A proline set within a helix marks this site on Ribonuclease P protein component 2 from Methanobacterium. Around it lie helical faces, strands and loops, against which a 63-residue minibinder rests its helices.

Target: MNQKLKILPPAMRDKKRYIAFELIFQGHMTREDVIDTIIEGSLYLYGACGTGKFDIWVVKLWKCGKNTSPHGNPDENYMRGIIRCRREEVDSVRAVLPTITRFRGKNVVFHTLGISGTIKSAIKNFIKL

Starting binder: DIIRILEIIIEILRYIIRILLERIERDPGDSPELKDILRIVLVILEILNYPLFRARQEEERNQ

In silico complex, binder last:
């Protein structure tokens, strides 16, 4: 996003929302595994038609050190990431993450760190500590 | 069995979330209170998810 988007008419700006999340998991997870986990959770709650409306996109993922976990447990793996969705769907999309407890037989936990109207604000406020 | 108790509670919360989401979808313009309730339920679910994660992990280590 560039600076010109901040001066667009209201109907043009704020069409998207960005959900910053933390994922705590066991073993190894690729970007594709994270996408699949989120999409499977959405399909469970809403079905294919509902999920298709959300326009969910995993914007970026960061692998994080175990000692920076909010729970401080050194034997946990975790990532932080940002999902994009349509503005009007943000409450539906954010509801997906807490409902996910497993992926492919492995235990996972998602925590929502925050929601923002821009990627820049999401990174600044929730990803960089 | 703490794992089974947590799993039951989480399934009840998932059911409540589905009901709230369906009601918000039916009447999106008049549902700010339902959205607030939904957000509270989601926070409760997040609070329970980490203890479940730890309990399952510990059970796996004992096998």
């Amino acid at each position: 996003m560039n600076q010109k988007l901040k001066i667009l008419p209201p109907a043009m700006r704020d069409k998207k929302r960005y959900i910053a999340f933390e994922l705590i998991f066991q073993g190894h997870m690729t970007r594709e595994d994270v996408i699949d986990t989120i999409i499977e959770g959405s399909l469970y709650l809403y079905g294919a038609c509902g999920t298709g409306k959300f326009d969910i996109w995993v914007v970026k993922l960061w692998k994080c050190g175990k000692n920076t976990s909010p729970h401080g447990n050194p034997d946990e793996n975790y990532m932080r990431g940002i999902i994009r969705c349509r503005r009007e769907e943000v409450d539906s999309v954010r509801a997906v993450l807490p409902t996910i407890t497993r992926f492919r037989g492995k235990n996972v936990v998602f925590h929502t760190l925050g929601i923002s109207g821009t990627i820049k604000s999401a990174i600044k406020n929730f990803i960089k500590l | 069995d703490i794992i089974r108790i947590l799993e039951i509670i989480i399934e009840i919360l998932r059911y409540i979330i589905r009901i709230l989401l369906e009601r918000i979808e039916r009447d999106p313009g008049d549902s700010p209170e339902l959205k607030d309730i939904l957000r509270i339920v989601l926070v409760i679910l997040e609070i329970l998810n980490y203890p479940l994660f730890r309990a399952r992990q510990e059970e796996e280590r004992n096998q």

All structures and outcomes here are computed, and none is measured. Each round swaps residues in the parent, the best design so far. Swapped residues are always the binder's, and the partners they touch are the target's.

## Round 1: E46R/F53R/R56K

On helix 2, E46 hydrogen-bonds to T112, F53 covers a strand patch including I24, V108 and V109, and R56 hydrogen-bonds to T101. What does E46R/F53R/R56K do?

Prediction: It is expected to reduce affinity sharply. No reliable bound structure emerges. Placing charge on the greasy patch is one plausible cause.

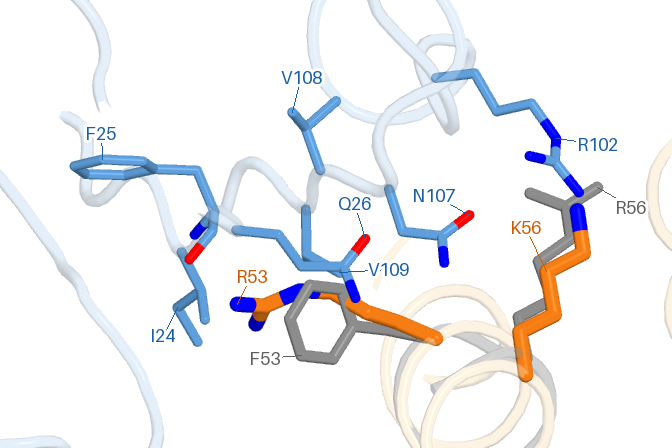
F53R and R56K, overlaid on the parent's pose near target I24, R102 and V109, with old side chains gray, new ones orange and target residues blue. Only one of the repeated predictions is pictured each time, with dashes for its possible hydrogen bonds; the discussion ignores those that don't recur across predictions.

## Round 2: L38N/Y50K/R56Y

L38 grazes D91, Y50 lies against I24 and H71 and hydrogen-bonds to E76, and R56 holds T101. How does L38N/Y50K/R56Y fare?

Prediction: The effect is strongly negative. The binder's placement becomes uncertain, leaving no contacts to show which swap is responsible.

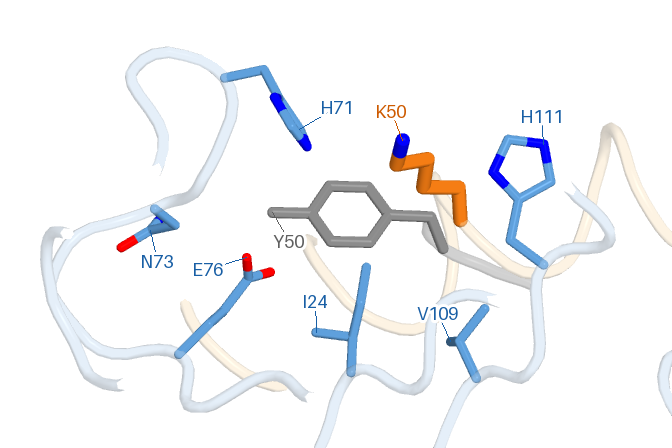
Y50K beside target I24, H71 and E76.

## Round 3: L38A/Y50F/R54M

Near Y50, R54 forms salt bridges with the loop acids D75 and E76. With L38 again included, what follows from L38A/Y50F/R54M?

Prediction: It should hurt considerably. F50 keeps I24 and H71 but cannot hydrogen-bond to E76, while A38 and M54 find no lasting partner. Releasing the acidic loop may contribute.

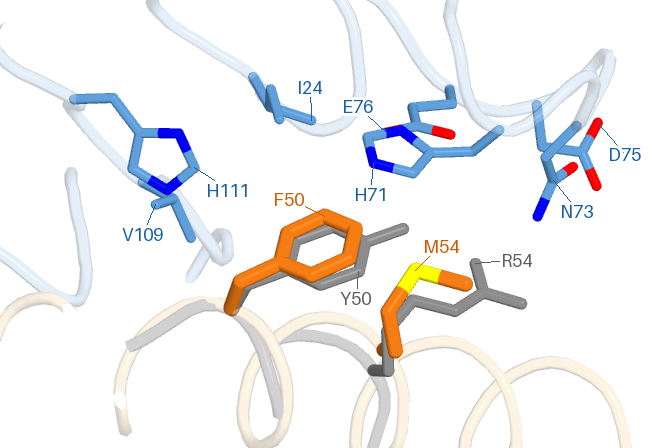
Y50F and R54M near target H71, D75 and E76.

## Round 4: L21I/R39Y

L21, on helix 1, rests against target Y46. R39, on helix 2, pairs with D91 but sits near the positive R94. What about L21I/R39Y?

Prediction: It is expected to enhance affinity, and becomes the parent. I21 adds contact with S92, and Y39 lies against D91 and hydrogen-bonds to it, perhaps satisfying the acid without repelling R94. Binder E11 and E25 also engage target Y44 and K53, respectively.

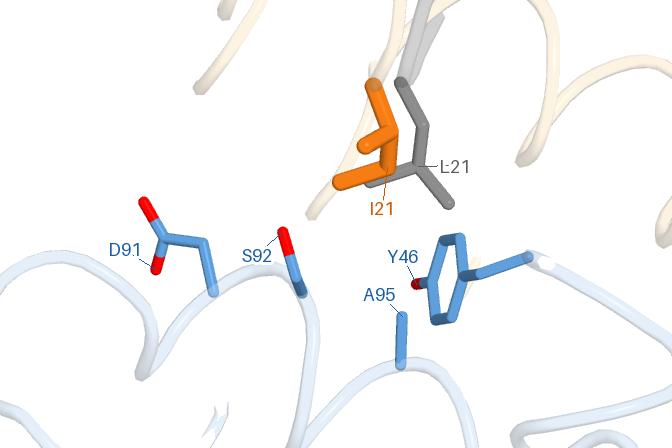
L21I beside target Y46 and S92.

## Round 5: N49A/F53Y

N49 hydrogen-bonds to the backbone of P98, the helical proline, and F53 covers the strand patch. Does N49A/F53Y help or hurt?

Prediction: It is expected to help, and both swaps carry forward. A49 gives up the bond and only brushes V109, while Y53 keeps the ring's partners except F25. The contacts do not explain the gain, though alanine's preference for helices might contribute.

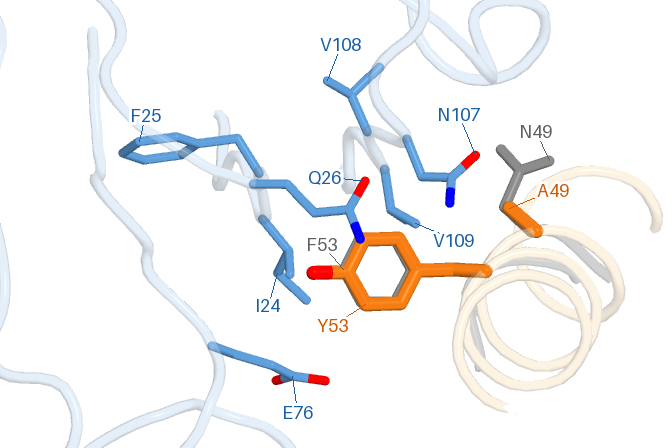
F53Y and N49A near target I24, N107 and V109.

## Round 6: L13Y/L42I

L13, on helix 1, has no regular partner, whereas L42 nestles against R94, A95 and P98. What comes of L13Y/L42I?

Prediction: The pair is predicted to be very damaging. Y13 stays clear of the target, I42 loses P98, and binder K35 and Y39 lose their bonds to D91. Isoleucine branches nearer the backbone and may fit this helical face poorly.

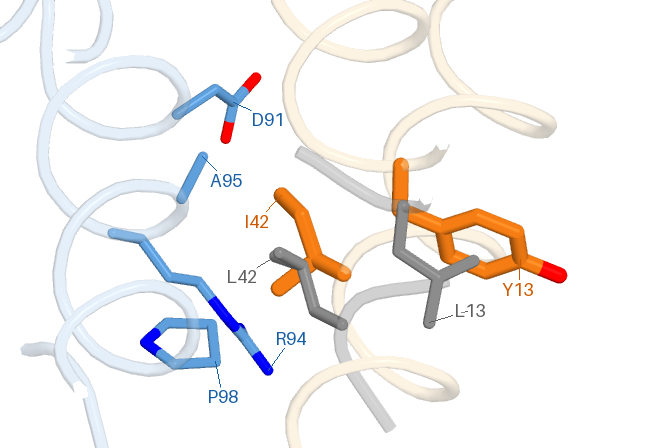
L42I and L13Y, with target R94, A95 and P98.

## Round 7: E11R/R14Q

On helix 1, E11 hydrogen-bonds to Y44, while R14 lies across Y44 and bonds to the T99 backbone. How does E11R/R14Q compare?

Prediction: Affinity is expected to drop steeply. Q14 keeps T99, but neither new residue holds Y44, which may loosen helix 1.

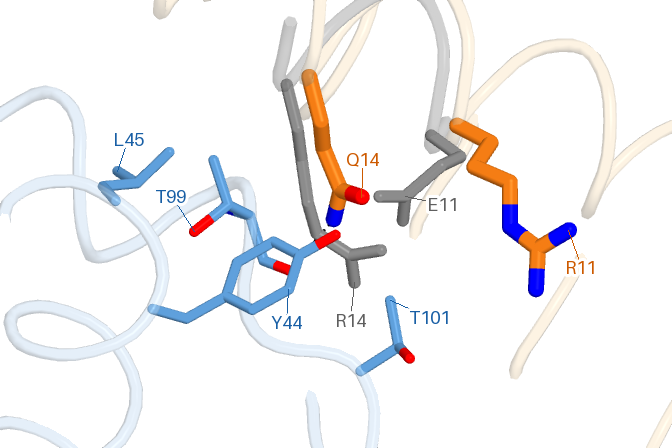
R14Q and E11R near target Y44 and T99.

## Round 8: L45M/R61Y

Binder L45 sits against P98 and T99, and R61, at the end of helix 2, has no consistent contact in this parent. What does L45M/R61Y bring?

Prediction: The effect is strongly negative. M45 keeps the same partners and Y61 gains none. Helix 1 loses its hydrogen bond to Y44 and its salt bridge to target K53, so the longer methionine may be shifting the binder.

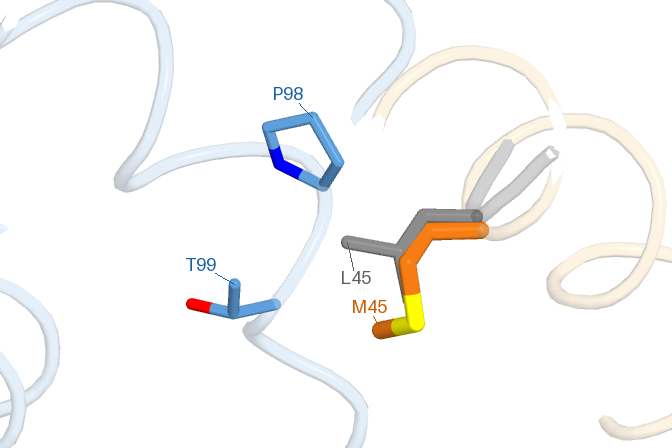
L45M against target P98 and T99.

## Round 9: L52F/Y53N/E60A

L52 touches T101, Y53 spans the strand patch, and E60 hydrogen-bonds to N107. What happens with L52F/Y53N/E60A?

Prediction: It is expected to hurt badly, and no dependable pose remains. A small polar asparagine probably cannot cover the patch as a ring does, though the other swaps may share the cost.

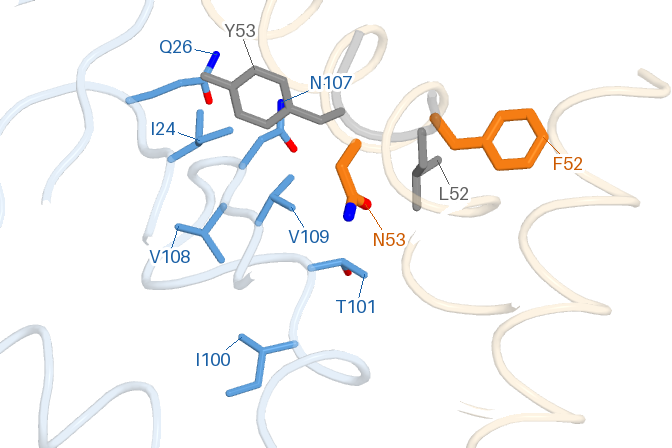
Y53N and L52F, overlaid on the parent's pose near target I24, T101 and V109.

## Round 10: I17P/L38S/Y50W

I17, within helix 1, skims target Y46, A95 and T99. L38 grazes D91, and Y50 bonds to E76. Where does I17P/L38S/Y50W lead?

Prediction: It should greatly reduce affinity. W50 trades E76 for V109 and a hydrogen bond to H111, S38 loses contact, and P17 only brushes A95. Proline lacks the backbone hydrogen a helix needs, so it could mask any benefit from the larger ring.

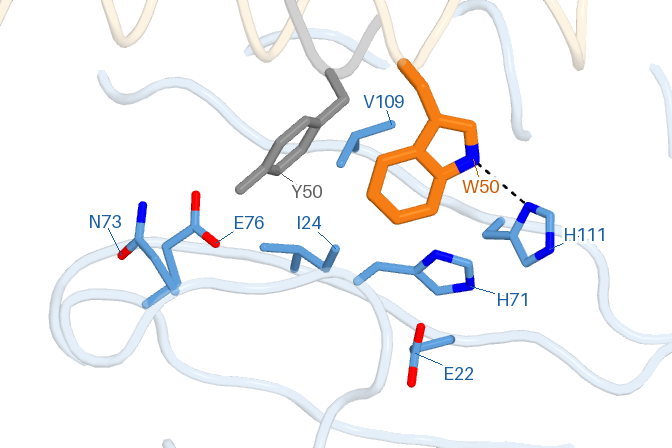
Y50W among target I24, H71, V109 and H111.

## Round 11: A49W/Y50H

A49 lightly touches V109, and its neighbour Y50 sits between I24, H71 and E76. What is the effect of A49W/Y50H?

Prediction: It is predicted to be severely damaging, with no trustworthy complex. Tryptophan may be too bulky for the space alanine occupies.

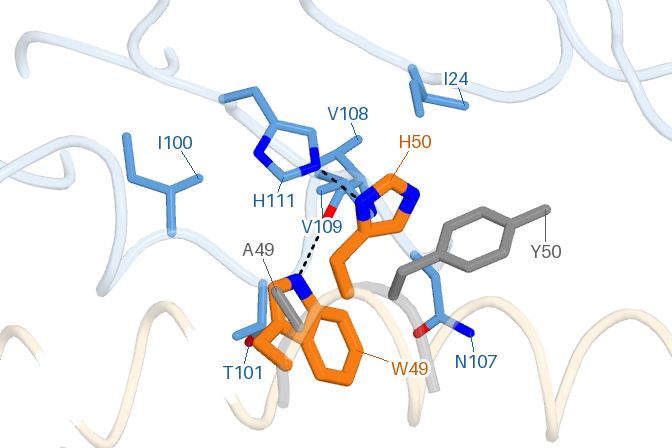
Y50H and A49W near target I24, V109 and H111.

## Round 12: Y39F/E46Y/E60Q

Y39 hydrogen-bonds to D91, E46 to the T112 backbone, and E60 to N107. How does Y39F/E46Y/E60Q fare?

Prediction: The effect is large and negative. F39 leaves the target, binder Y46 keeps H111 but loses T112, and Q60 bonds to Q26 instead. Losing the tyrosine hydroxyl and the backbone bond plausibly loosens helix 2.

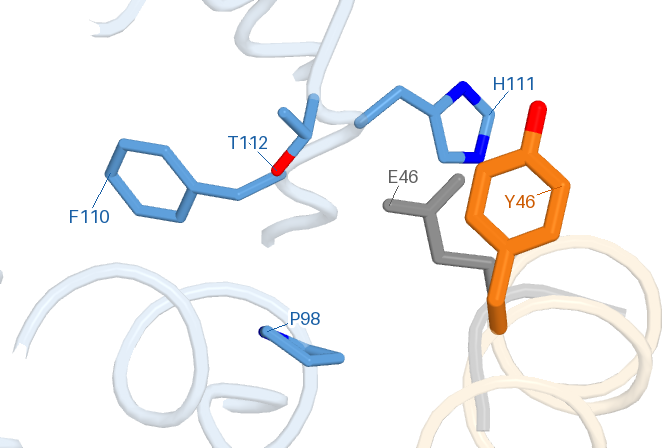
E46Y beside target H111 and T112.

## Round 13: L42A/R56E

L42 lies against R94, A95 and P98. R56 bonds to the side chain and backbone of T101, close to the like-charged R102. What does L42A/R56E do?

Prediction: It is expected to hurt heavily, and the pose becomes uncertain. Glutamate might complement R102, but it cannot donate arginine's hydrogen bonds, and alanine probably leaves a gap at 42.

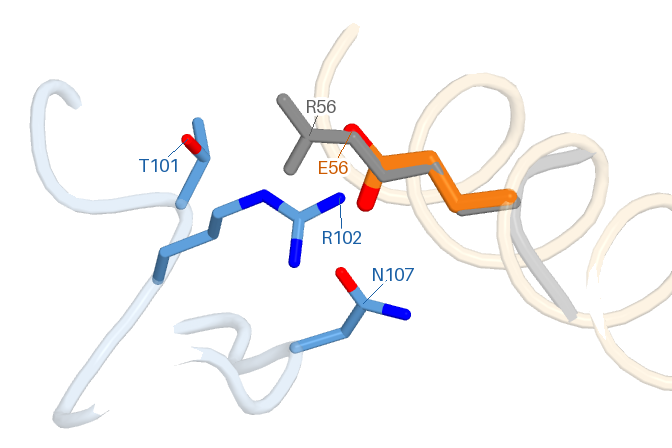
R56E, overlaid on the parent's pose near target T101, R102 and N107.

## Round 14: I21M/Y50K/Q57I

I21 touches target Y46 and S92, Y50 bonds to E76, and Q57 skims Q26, N73 and N107. What follows from I21M/Y50K/Q57I?

Prediction: It is predicted to be tolerated, with about the same affinity, and the parent stays. M21 adds D91, K50 retains only H71, and I57 settles against Q26. Gains may offset losses, but Y50K alone seems unlikely to explain round 2.

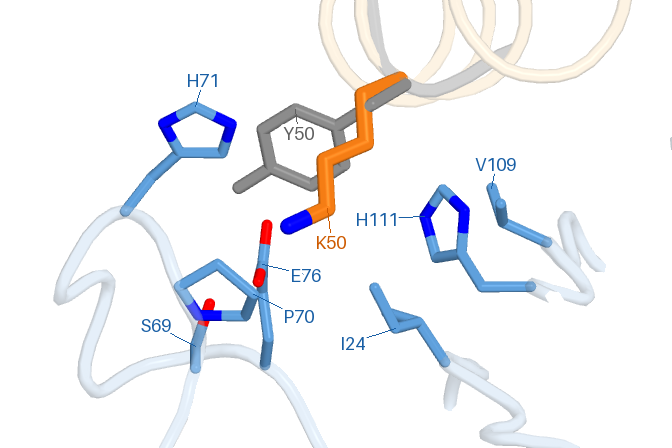
Y50K near target I24, H71 and E76.

## Round 15: I21L/E25S

Along helix 1, I21 reaches target Y46 and S92, and E25 pairs with target K53 despite nearby E89. What about I21L/E25S?

Prediction: It is expected to reduce affinity markedly. L21 loses S92, and the short, neutral S25 has no partner. The salt bridge probably outweighs the repulsion from E89, although this pair does not isolate it.

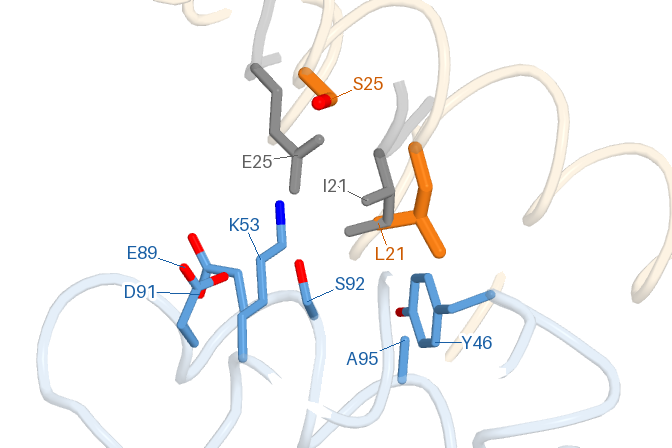
I21L and E25S near target Y46, K53 and S92.

## Round 16: I10N/E46T/Y50S

I10 rests on T101, E46 meets H111 and T112, and Y50 contacts I24, H71 and E76. How does I10N/E46T/Y50S compare?

Prediction: It is predicted to be highly damaging, leaving no convincing bound arrangement. These small polar side chains may sacrifice too much reach and packing together.

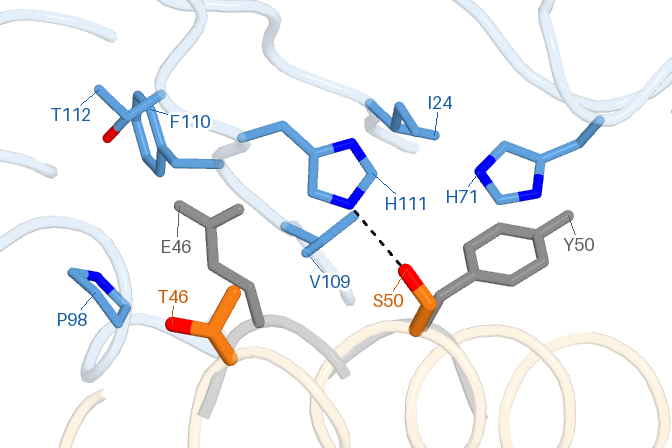
Y50S and E46T near target I24, H111 and T112.

## Round 17: I10M/L45A/Q57I

I10 touches T101, binder L45 meets P98 and T99, and Q57 skims Q26, N73 and N107. What comes of I10M/L45A/Q57I?

Prediction: It is predicted to be advantageous, and becomes the parent. M10 keeps T101, A45 keeps P98, and I57 lies against Q26 and N107. Binder Y50 gains a hydrogen bond to N73, and R54 a salt bridge to D75. Less bulk at 45 may seat the helix better, but no swap earns the credit alone.

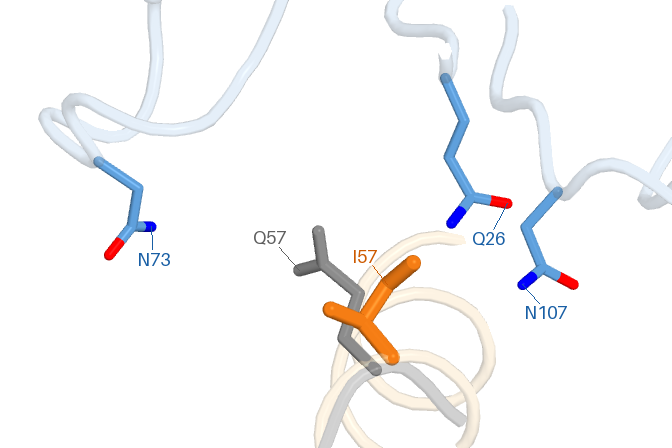
Q57I beside target Q26, N73 and N107.

## Round 18: E46D/R56Y

E46 bonds to the T112 backbone, and R56 bonds to T101 while touching R102 and N107. Does E46D/R56Y help or hurt?

Prediction: It is expected to hurt. The shorter D46 bonds to H111 instead of T112, Y56 keeps only N107, and binder M10 loses T101. The original side chains probably reach their hydrogen-bond partners better.

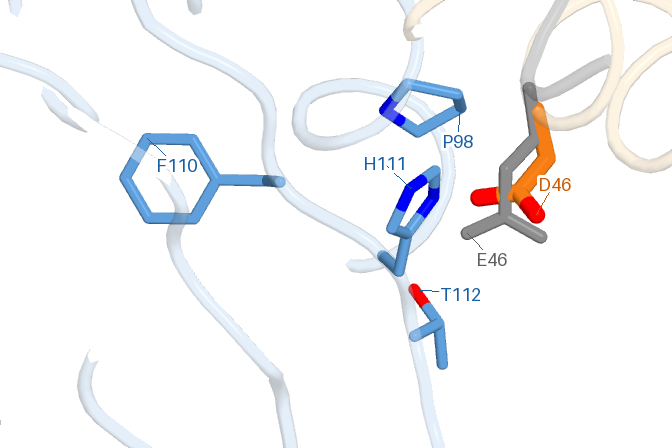
E46D beside target H111 and T112.

## What the predictions favor

The best design comes from round 17 and carries I10M/L21I/R39Y/L45A/N49A/F53Y/Q57I. It is predicted to bind far better than the start, with a confidently modelled interface.

Final binder: DIIRILEIIMEILRYIIRILIERIERDPGDSPELKDILYIVLVIAEILAYPLYRARIEEERNQ

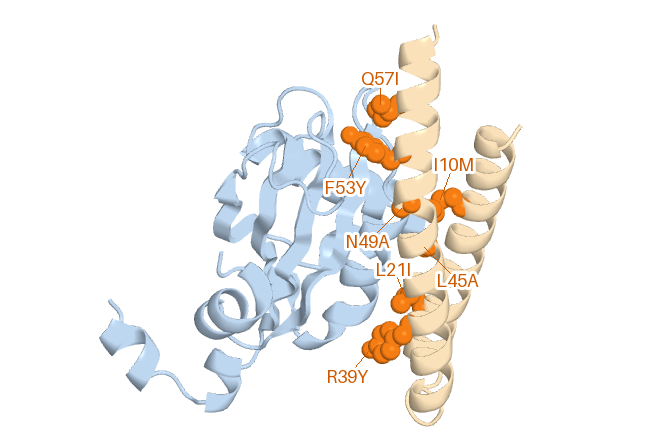
The final complex, with the target pale blue, the binder pale orange and side chains changed from the start as orange spheres.

Because the swaps come in groups, each preference is an inference. On binder helix 2, the predictions favor an aromatic ring at 53 over the target's I24 and V109, leucine at 42 against A95, small residues at 45 and 49, and isoleucine at 57 against Q26. Polar anchors surround these: Y39 for D91, E46 for the T112 backbone, R54 for the acidic loop and R56 for T101. Tyrosine suits 50, although lysine is tolerated in one combination.

On helix 1, they favor E11 and R14 at target Y44, nonpolar residues at 10 and 21, and E25 facing target K53. They argue against charged or small polar residues at 53, bulk at 49, proline within helix 1, and stripping away the polar anchors.